Antibody substitutions at a helix and loop site on mialostatin

This site on mialostatin, a protein from the tick Ixodes ricinus, poses a problem of mixed chemistry. A long loop presents acidic side chains and backbone polar groups among hydrophobic residues, beside a helix and a strand. A binder has to cover the greasy surface while replacing the hydrogen bonds that polar groups lose as water is displaced.

Target sequence: GSASRSKRALVGGWKTQDPTNPKFENLAHYAVSTQVEGREYYDTVLELLEVQTQIVAGVNYKLKFTTTQSTCKIETGVEYSKELCQPKTNKVEAVCTSIIYTVPWQNIKRVLSYHCDAPNDV

Starting antibody Fv: VH: QVQLVQSGAEVKKPGASVKVSCKASGYIFTPNSVHWVRQAPGQGLEWMGRIKPFNGKTKYAPRLQDRVTMTRDTSTSTVYMELSSLRSEDTAVYYCARKADPDTMYWGQGTTVTVSS VL: DVVMTQSPLSLPVTLGQPASISCKSSQSLLFVNGISLLNWFQQRPGQSPRRLIYWATKRASGVPDRFSGSGSGTDFTLKISRVEAEDVGVYYCMQELYLPYTFGQGTRLEIK

Predicted structure:
Amino acid sequence: GSASRSKRALVGGWKTQDPTNPKFENLAHYAVSTQVEGREYYDTVLELLEVQTQIVAGVNYKLKFTTTQSTCKIETGVEYSKELCQPKTNKVEAVCTSIIYTVPWQNIKRVLSYHCDAPNDV
Amino acid sequence: QVQLVQSGAEVKKPGASVKVSCKASGYIFTPNSVHWVRQAPGQGLEWMGRIKPFNGKTKYAPRLQDRVTMTRDTSTSTVYMELSSLRSEDTAVYYCARKADPDTMYWGQGTTVTVSS
Amino acid sequence: DVVMTQSPLSLPVTLGQPASISCKSSQSLLFVNGISLLNWFQQRPGQSPRRLIYWATKRASGVPDRFSGSGSGTDFTLKISRVEAEDVGVYYCMQELYLPYTFGQGTRLEIK
Repeated sequence: GSASRSKRALVGGWKTQDPTNPKFENLAHYAVSTQVEGREYYDTVLELLEVQTQIVAGVNYKLKFTTTQSTCKIETGVEYSKELCQPKTNKVEAVCTSIIYTVPWQNIKRVLSYHCDAPNDV
Repeated sequence: QVQLVQSGAEVKKPGASVKVSCKASGYIFTPNSVHWVRQAPGQGLEWMGRIKPFNGKTKYAPRLQDRVTMTRDTSTSTVYMELSSLRSEDTAVYYCARKADPDTMYWGQGTTVTVSS
Repeated sequence: DVVMTQSPLSLPVTLGQPASISCKSSQSLLFVNGISLLNWFQQRPGQSPRRLIYWATKRASGVPDRFSGSGSGTDFTLKISRVEAEDVGVYYCMQELYLPYTFGQGTRLEIK
């Protein structure tokens, strides 16, 4: 389209971020908190491995992290939080990748994808 | 900020049903439950139940489980509470509530339901 | 159901003076990680409840620091260090460890 009519939001490539920044760990905990189907207990995050960001009409976060079963049974009165839902063990049970779409000025935060693989024997 | 906006006041006859809505302006579906709490005139607070909006799963207070139904419409970010076989003791203000961050909780403005013959 | 018992049920207070409200639960509210799952709510006349304290001791966002919570397990206290006119209302404790969630009877705080 023409430049004036089709001026789209600039979509950048994925940029690698420092996974030790606590805000990204909080996003990983948000992702696990949405995953209840087929589970008796919430999973929780053991280690955030990789973070990438992409500018869209908002910000996409692509997170790679390890998970394990938490102490929080989904059907109880306890709601997920990283402070309450501690790991049952330190054993990595899955390596998960999730994309979270955010628009901070509109309070939008939505998990677009969430996929987990069994940890590899390396 | 996200606020919860409830439907307006209702007057019902005994034996009827009432359906109250709770919509979040700017709401993003989360795993956190939306709870319903009621308060009869001059009385304390009573938890009625909860629904998890993104999958529709519910838990109800045992005293109400035979008469209460909670549902959601994900396309409009709205949850509903329906109470059937109304009695005069169901006269109350009905609130929806949910937690956002650990330190942040939202409440709807309340919906007055009056059951009278 | 977990029974929550508040005392006093009526609490007249002089402006500027401290106030203290007790809440006792029939079962321990201590979760496995050492946090007690007890909330305090304030309900001003004609308004929706507002959470003041969560996890027994943590102040919710936007709550003035004159409000504090203490206690663990079964015995909990809400304190207001200096009561202001805007603090008039009913205060409820509520446990959130076991379903159904249960509230105390409420404590009516009044300015005398």

All structures and outcomes here were computed, and no affinity was measured. H: and L: mark the antibody's heavy and light chains, each numbered sequentially, and residues without a prefix belong to the target. Each trial was made from, and compared with, the best design so far, called the baseline.

Trial 1 combined H:Ser33Asn and L:Leu97Val. The serine had hydrogen-bonded to Glu79 through both backbone and side chain, while the leucine grazed Gly77 and Val78. Predicted binding was greatly reduced, and no reliable pose emerged. Disturbing the bonds to Glu79 was a plausible cause, though the two substitutions could not be separated.

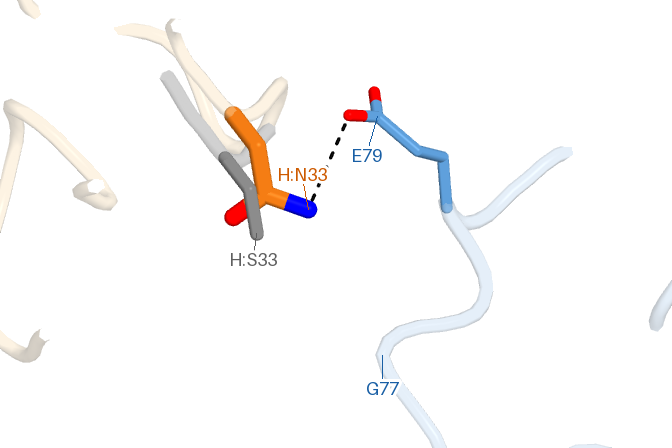
H:Ser33Asn, with the old side chain gray, the new one orange, and target residues Gly77 and Glu79 blue. Only one of the repeated predictions is pictured each time, with dashes for its possible hydrogen bonds; the description keeps to bonds found in a majority of the models.

Trial 2 changed the same partner of Glu79 alone, with H:Ser33Arg. Predicted affinity was far lower, and the pose was again uncertain. A positive charge near the glutamate was evidently no automatic replacement for the serine's hydrogen bonds.

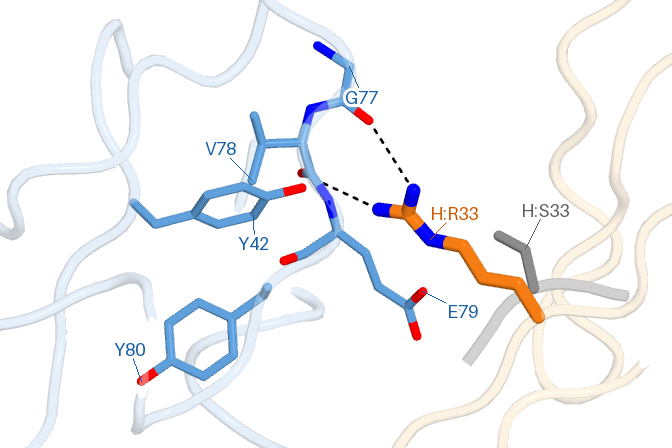
H:Ser33Arg near Tyr42 and Gly77 to Tyr80, with the old binder superposed on the new pose.

Trial 3 made H:Pro31Val, H:Asn32Gln and L:Tyr101Leu. The proline had rested on the target's Ser33 and Thr34, the asparagine brushed Glu79 and Tyr80, and the tyrosine bonded to the Gly77 backbone. Predicted binding was improved, and all three entered the baseline. Valine extended the helix contact to Tyr30, glutamine stayed peripheral, and leucine gave up the Gly77 bond. Broader helix packing may have contributed.

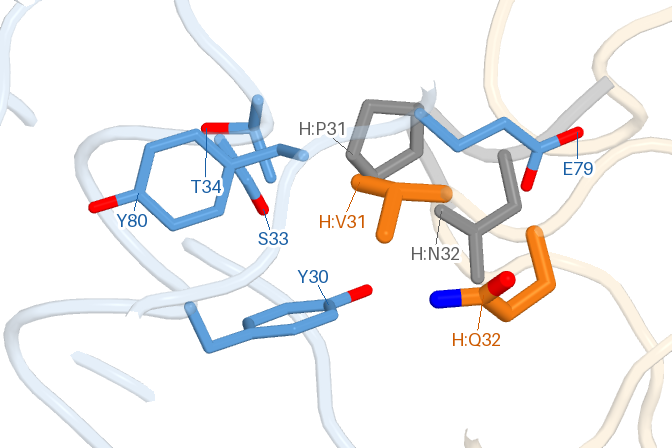
H:Pro31Val and H:Asn32Gln beside Tyr30, Ser33, Thr34, Glu79 and Tyr80.

In trial 4, H:Phe54Leu replaced a ring lying against Thr34. Predicted binding was essentially unchanged, and the baseline stood. Leucine also reached Thr34, suggesting that this contact did not require an aromatic side chain.

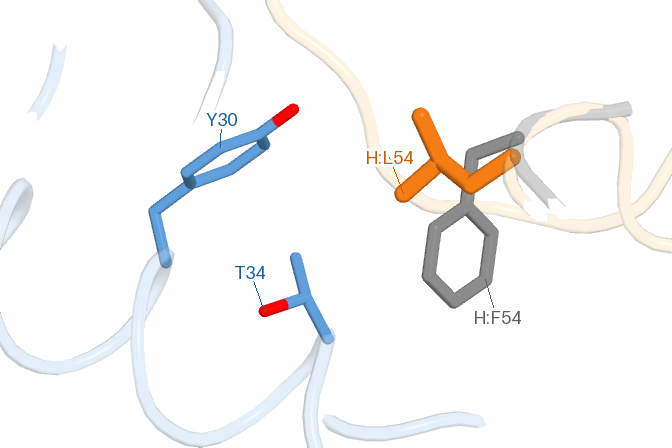
H:Phe54Leu beside Tyr30 and Thr34.

Trial 5, L:Asn33Ile, removed an amide that bonded to the Glu83 backbone and touched Leu84. The result was a slight predicted loss. Isoleucine lay against Gln86 instead, and heavy-chain hydrogen bonds to Glu79 and Thr76 disappeared. Its inability to bond to the loop backbone probably cost something.

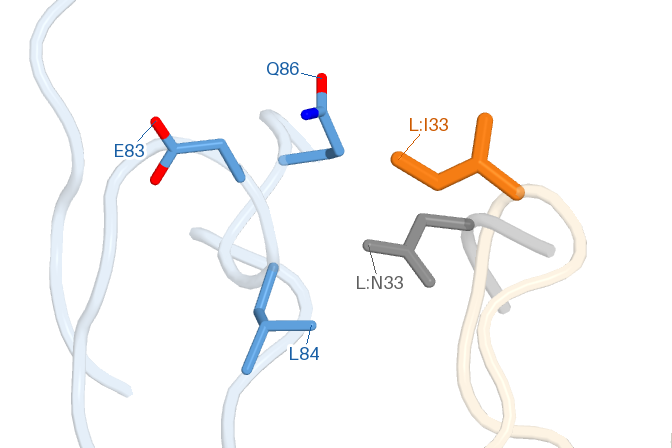
L:Asn33Ile with Glu83, Leu84 and Gln86.

Trial 6 brought together H:Val31Pro, H:Ser33Ala and L:Asn33Lys, at residues that had respectively covered the helix, bonded to Glu79 and bonded to the Glu83 backbone. Predicted affinity was lower. Proline kept only Thr34, alanine scarcely reached Glu79, and lysine moved to Gln86. Any of these thinned contacts could have been responsible.

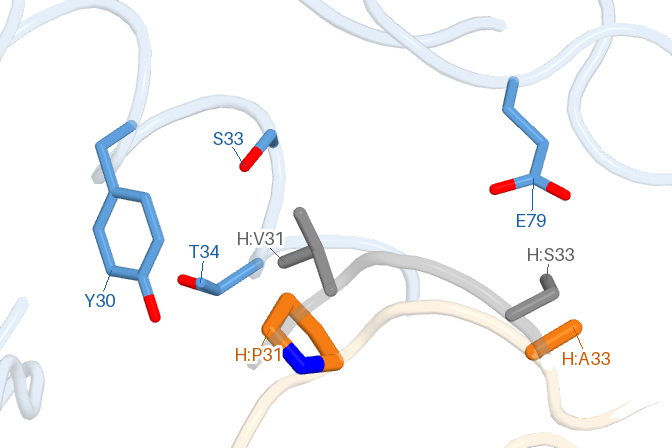
H:Val31Pro and H:Ser33Ala with Tyr30, Ser33, Thr34 and Glu79.

Trial 7 paired the reversion H:Gln32Asn with L:Glu96Asp. The glutamine had only skimmed Glu79 and Tyr80, and the glutamate Gly77 and Val78. The pair was predicted to boost binding and was carried forward. H:Asn32 made no lasting contact, but L:Asp96 formed a backbone-to-backbone hydrogen bond with Val78, and H:Lys52 bonded to Tyr42. The shorter acid may have let the two backbones approach.

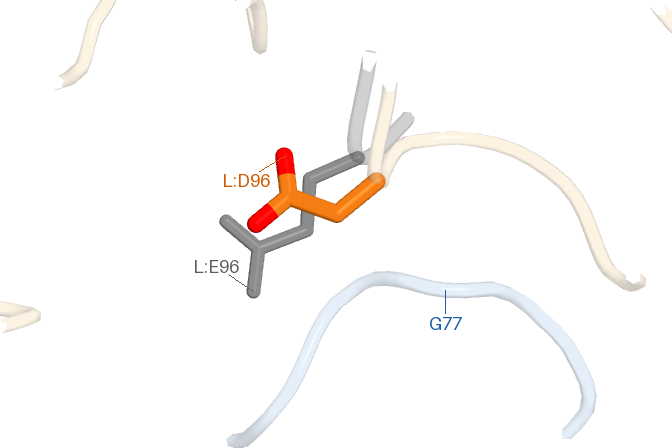
L:Glu96Asp beside Gly77.

Trial 8 tested H:Thr30Asn with H:Phe54Leu. The threonine had bonded to Tyr30 and the Lys109 backbone, and the phenylalanine sat on Thr34. Predicted binding was reduced. Leucine held Thr34, but asparagine found no stable partner and H:Ile28 left Asn107 and Lys109, suggesting a looser hold on the helix and strand.

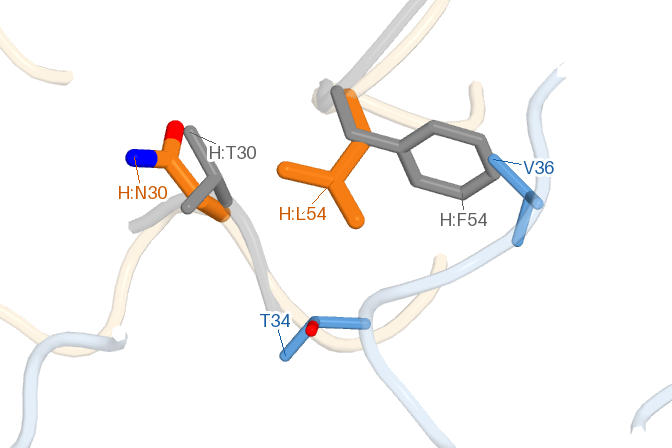
H:Phe54Leu and H:Thr30Asn with Thr34 and Val36, the old binder superposed on the new pose.

Trial 9 made H:Lys99Ala, L:Phe31Ile and L:Asp96Tyr. The lysine had lightly touched Gly77 and Glu79, the phenylalanine nestled among Thr71, Cys72, Val78 and Leu84, and the aspartate paired with the Val78 backbone. A large predicted loss followed. Without a trustworthy pose, contacts could not explain it.

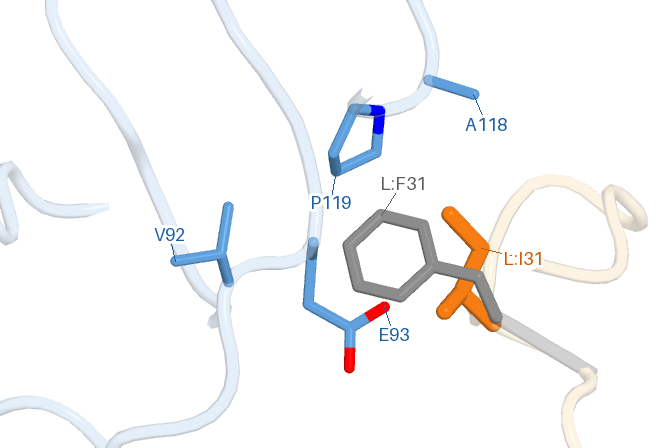
L:Phe31Ile with Val92, Glu93, Ala118 and Pro119, the old binder superposed on the new pose.

Trial 10 combined H:Phe54Leu at the Thr34 contact, H:Lys99Gly at the fringe of Gly77 and Glu79, and L:Leu99Ile against Thr76 and Gly77. The set was expected to reduce affinity. Both hydrophobic replacements kept their partners, whereas glycine made no steady contact and H:His35 lost its bond to Glu79. Removing a positive charge and loosening the backbone near that acid was one likely explanation.

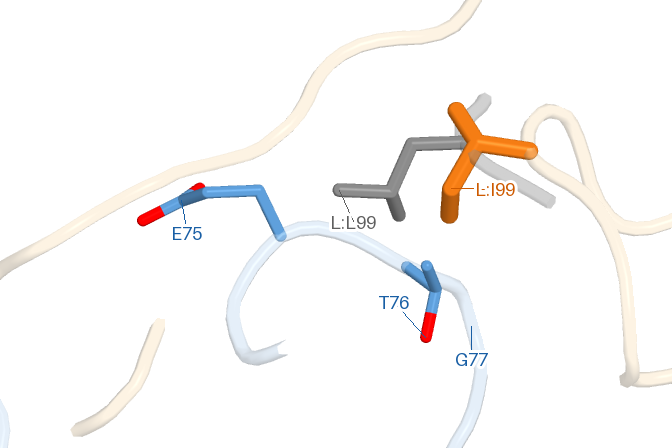
L:Leu99Ile beside Glu75, Thr76 and Gly77.

Trial 11 introduced H:Ser33Tyr, at a hydrogen-bond partner of Glu79, and L:Phe31His, at the ring among Thr71, Cys72, Val78 and Leu84. Predicted affinity was higher, and both joined the baseline. Tyrosine lay against Glu79, so bulk alone had probably not caused the earlier losses there. Histidine retained Thr71 and Leu84 and added a hydrogen bond to the Thr71 backbone. A polar ring may suit a patch that offers both packing surface and an available peptide group.

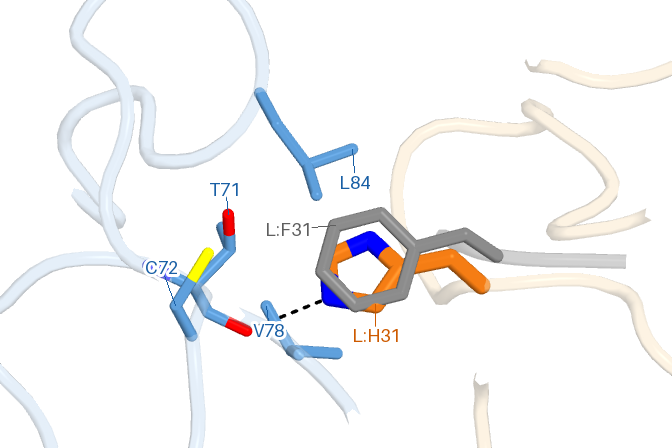
L:Phe31His among Thr71, Cys72, Val78 and Leu84.

Trial 12 made H:Val31Pro, H:Tyr33Arg and L:Ala60Asp. The valine had touched Tyr30 and the tyrosine Glu79, while the alanine had no regular partner. Together they were predicted to diminish binding. Proline covered the helix and arginine bonded to the backbones of Ile74, Thr76, Gly77 and Val78, but H:Arg50, H:Lys52 and L:His31 lost their bonds to target backbone. Arginine may have displaced useful interactions while paying to bury its charge.

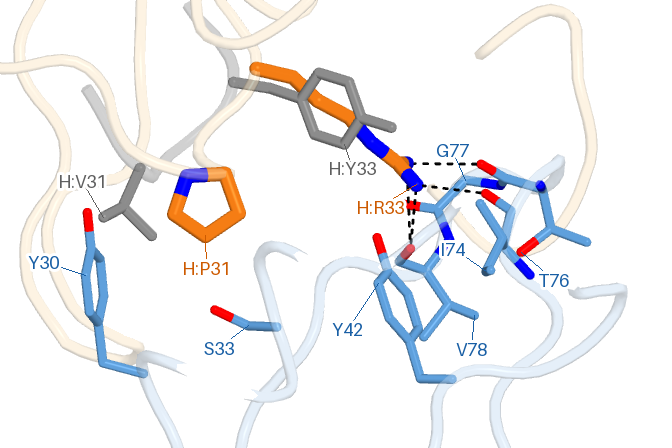
H:Tyr33Arg and H:Val31Pro with Tyr30, Ser33, Tyr42, Ile74 and Thr76 to Val78.

Trial 13 was the single substitution H:Lys52Arg, at a lysine then bonded to the backbone of the target's Ser33. It gave a predicted gain and became the baseline. Arginine hydrogen-bonded to Tyr42, and H:Val31 regained contact with Ser33. The longer reach and multiple donors of arginine probably suited the tyrosine hydroxyl.

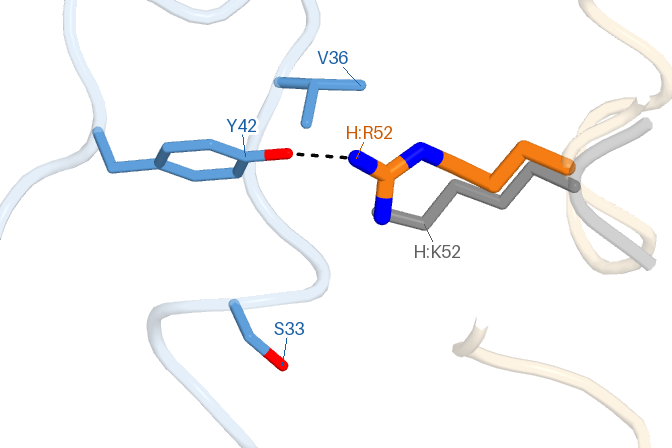
H:Lys52Arg with Ser33, Val36 and Tyr42.

Trial 14 paired H:Tyr27Asn, at a glancing contact with Asn107, with H:His35Tyr, at a hydrogen bond to Glu79. Predicted affinity hardly moved, and neither was kept. Asparagine remained marginal, and the new tyrosine preserved the Glu79 bond. Added contacts from H:Phe29 and H:Asn32 may have offset the loss of H:Ile28 from the strand.

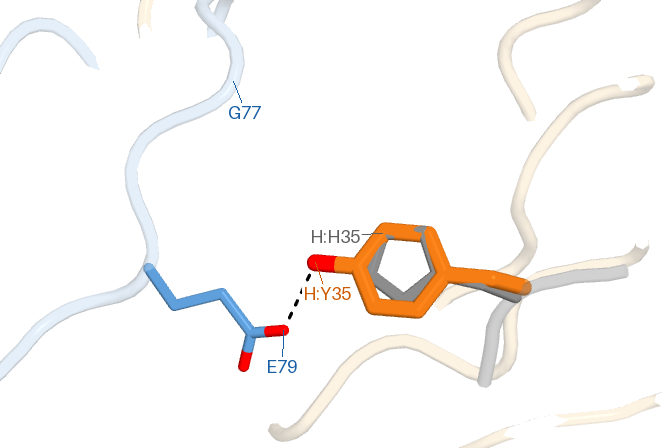
H:His35Tyr beside Gly77 and Glu79.

Trial 15 made H:Arg52Phe, L:His31Tyr and L:Tyr98Thr. The arginine had bonded to Tyr42, the histidine held Thr71 and Leu84, and the tyrosine grazed Gly77. Predicted binding was sharply reduced. Phenylalanine settled on Thr34 without the Tyr42 bond, while L:Tyr31 still bonded to the Thr71 backbone and threonine still grazed Gly77. Losing the arginine was a natural suspect, although L:Asn33 also lost its bond to the Leu84 backbone.

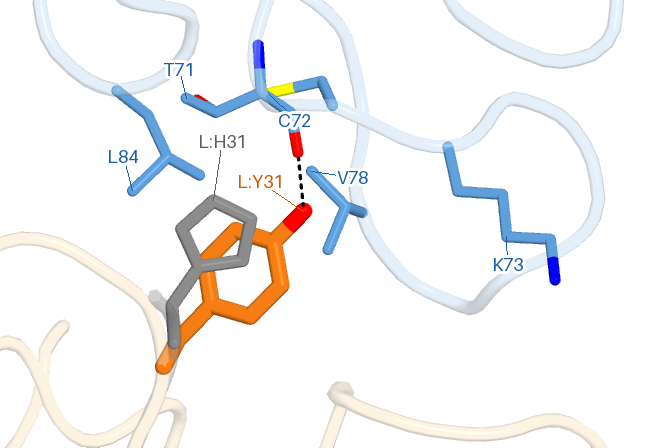
L:His31Tyr among Thr71, Cys72, Lys73, Val78 and Leu84.

Trial 16 combined H:Val31Thr on the helix, L:His31Phe at Thr71 and Leu84, and L:Asp96Gln, where contact with Gly77 and Val78 had become faint. Predicted affinity was much lower. Yet threonine bonded to the target's Ser33, and glutamine to Glu79 and the Val78 backbone. These additions apparently failed to compensate for the missing Thr71 bond and poorer packing on the helix and strand.

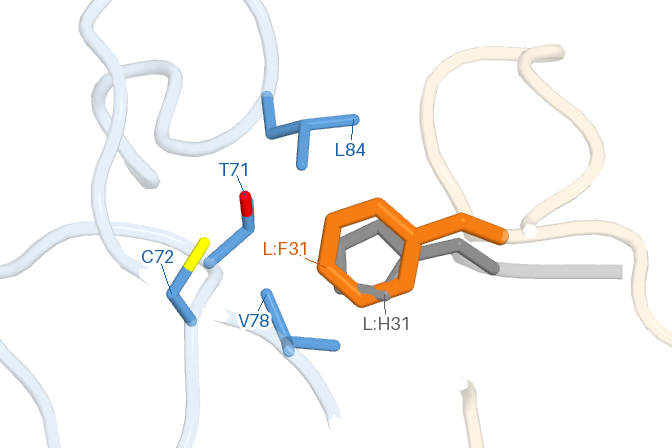
L:His31Phe among Thr71, Cys72, Val78 and Leu84.

Trial 17 tested H:Thr30Asn alone, where threonine bonded to Tyr30. Predicted binding was about the same, and threonine stayed. This time asparagine bonded to both Tyr30 and the Lys109 backbone. Each half of trial 8 had now been neutral alone, so that loss probably depended on the combination or on its baseline.

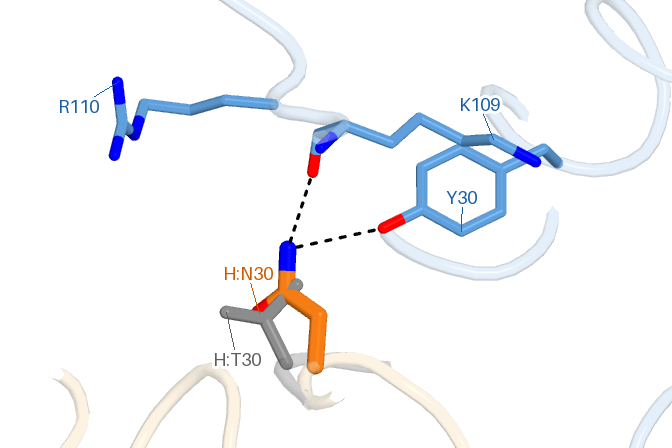
H:Thr30Asn with Tyr30, Lys109 and Arg110.

In trial 18, H:Tyr33Ala removed the ring lying against Glu79. Predicted affinity was effectively unchanged, and the baseline was retained. Alanine hardly reached Glu79, while H:Thr30 and H:Val31 picked up contacts with Lys109. The ring seemed dispensable, hinting that L:Phe31His had mattered more in trial 11, although the baseline had since changed.

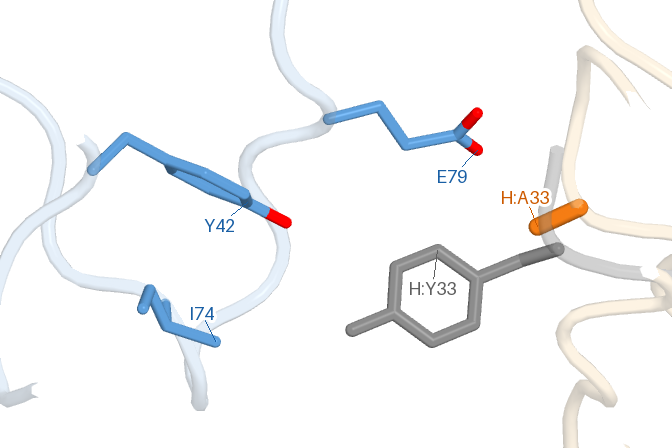
H:Tyr33Ala with Tyr42, Ile74 and Glu79.

The best design was therefore that of trial 13, with a confidently modelled interface and predicted binding greatly improved over the start. It carried H:Pro31Val, H:Ser33Tyr, H:Lys52Arg, L:Phe31His, L:Glu96Asp and L:Tyr101Leu.

Final sequence: VH: QVQLVQSGAEVKKPGASVKVSCKASGYIFTVNYVHWVRQAPGQGLEWMGRIRPFNGKTKYAPRLQDRVTMTRDTSTSTVYMELSSLRSEDTAVYYCARKADPDTMYWGQGTTVTVSS VL: DVVMTQSPLSLPVTLGQPASISCKSSQSLLHVNGISLLNWFQQRPGQSPRRLIYWATKRASGVPDRFSGSGSGTDFTLKISRVEAEDVGVYYCMQDLYLPLTFGQGTRLEIK

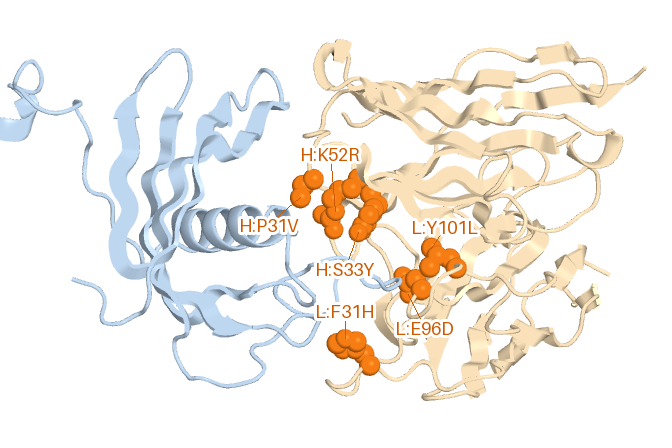
The final complex, with the target pale blue, the binder pale orange and side chains that differ from the start as orange spheres.

On this target, the predictions favored hydrogen-bond donors and positive charges around the acidic loop: H:His35 and H:Lys99 at Glu79, H:Lys57 at Glu75, and H:Arg50 at the Thr76 backbone. Arginine at H:52, facing Tyr42, was the only gain traced to a single substitution. In the light chain, they favored a compact polar ring at L:31 for Thr71, an amide at L:33 for the loop backbone and the short aspartate at L:96, with L:Ile35 and L:Leu37 covering Leu84 and L:Leu99 on Thr76 and Gly77. Hydrophobic side chains at H:31 and H:54 suited the helix, beside a hydrogen-bonding residue at H:30, while H:Ile28 held the strand.

The predictions accepted tyrosine or alanine at H:33 but argued against arginine there, and mildly against isoleucine at L:33. Combinations that restored proline at H:31, removed H:Lys99 or H:Arg52, or enlarged L:Asp96 also lowered predicted affinity, though the blame could not be pinned on any one substitution. New hydrogen bonds were a poor guide when established contacts were lost in making them.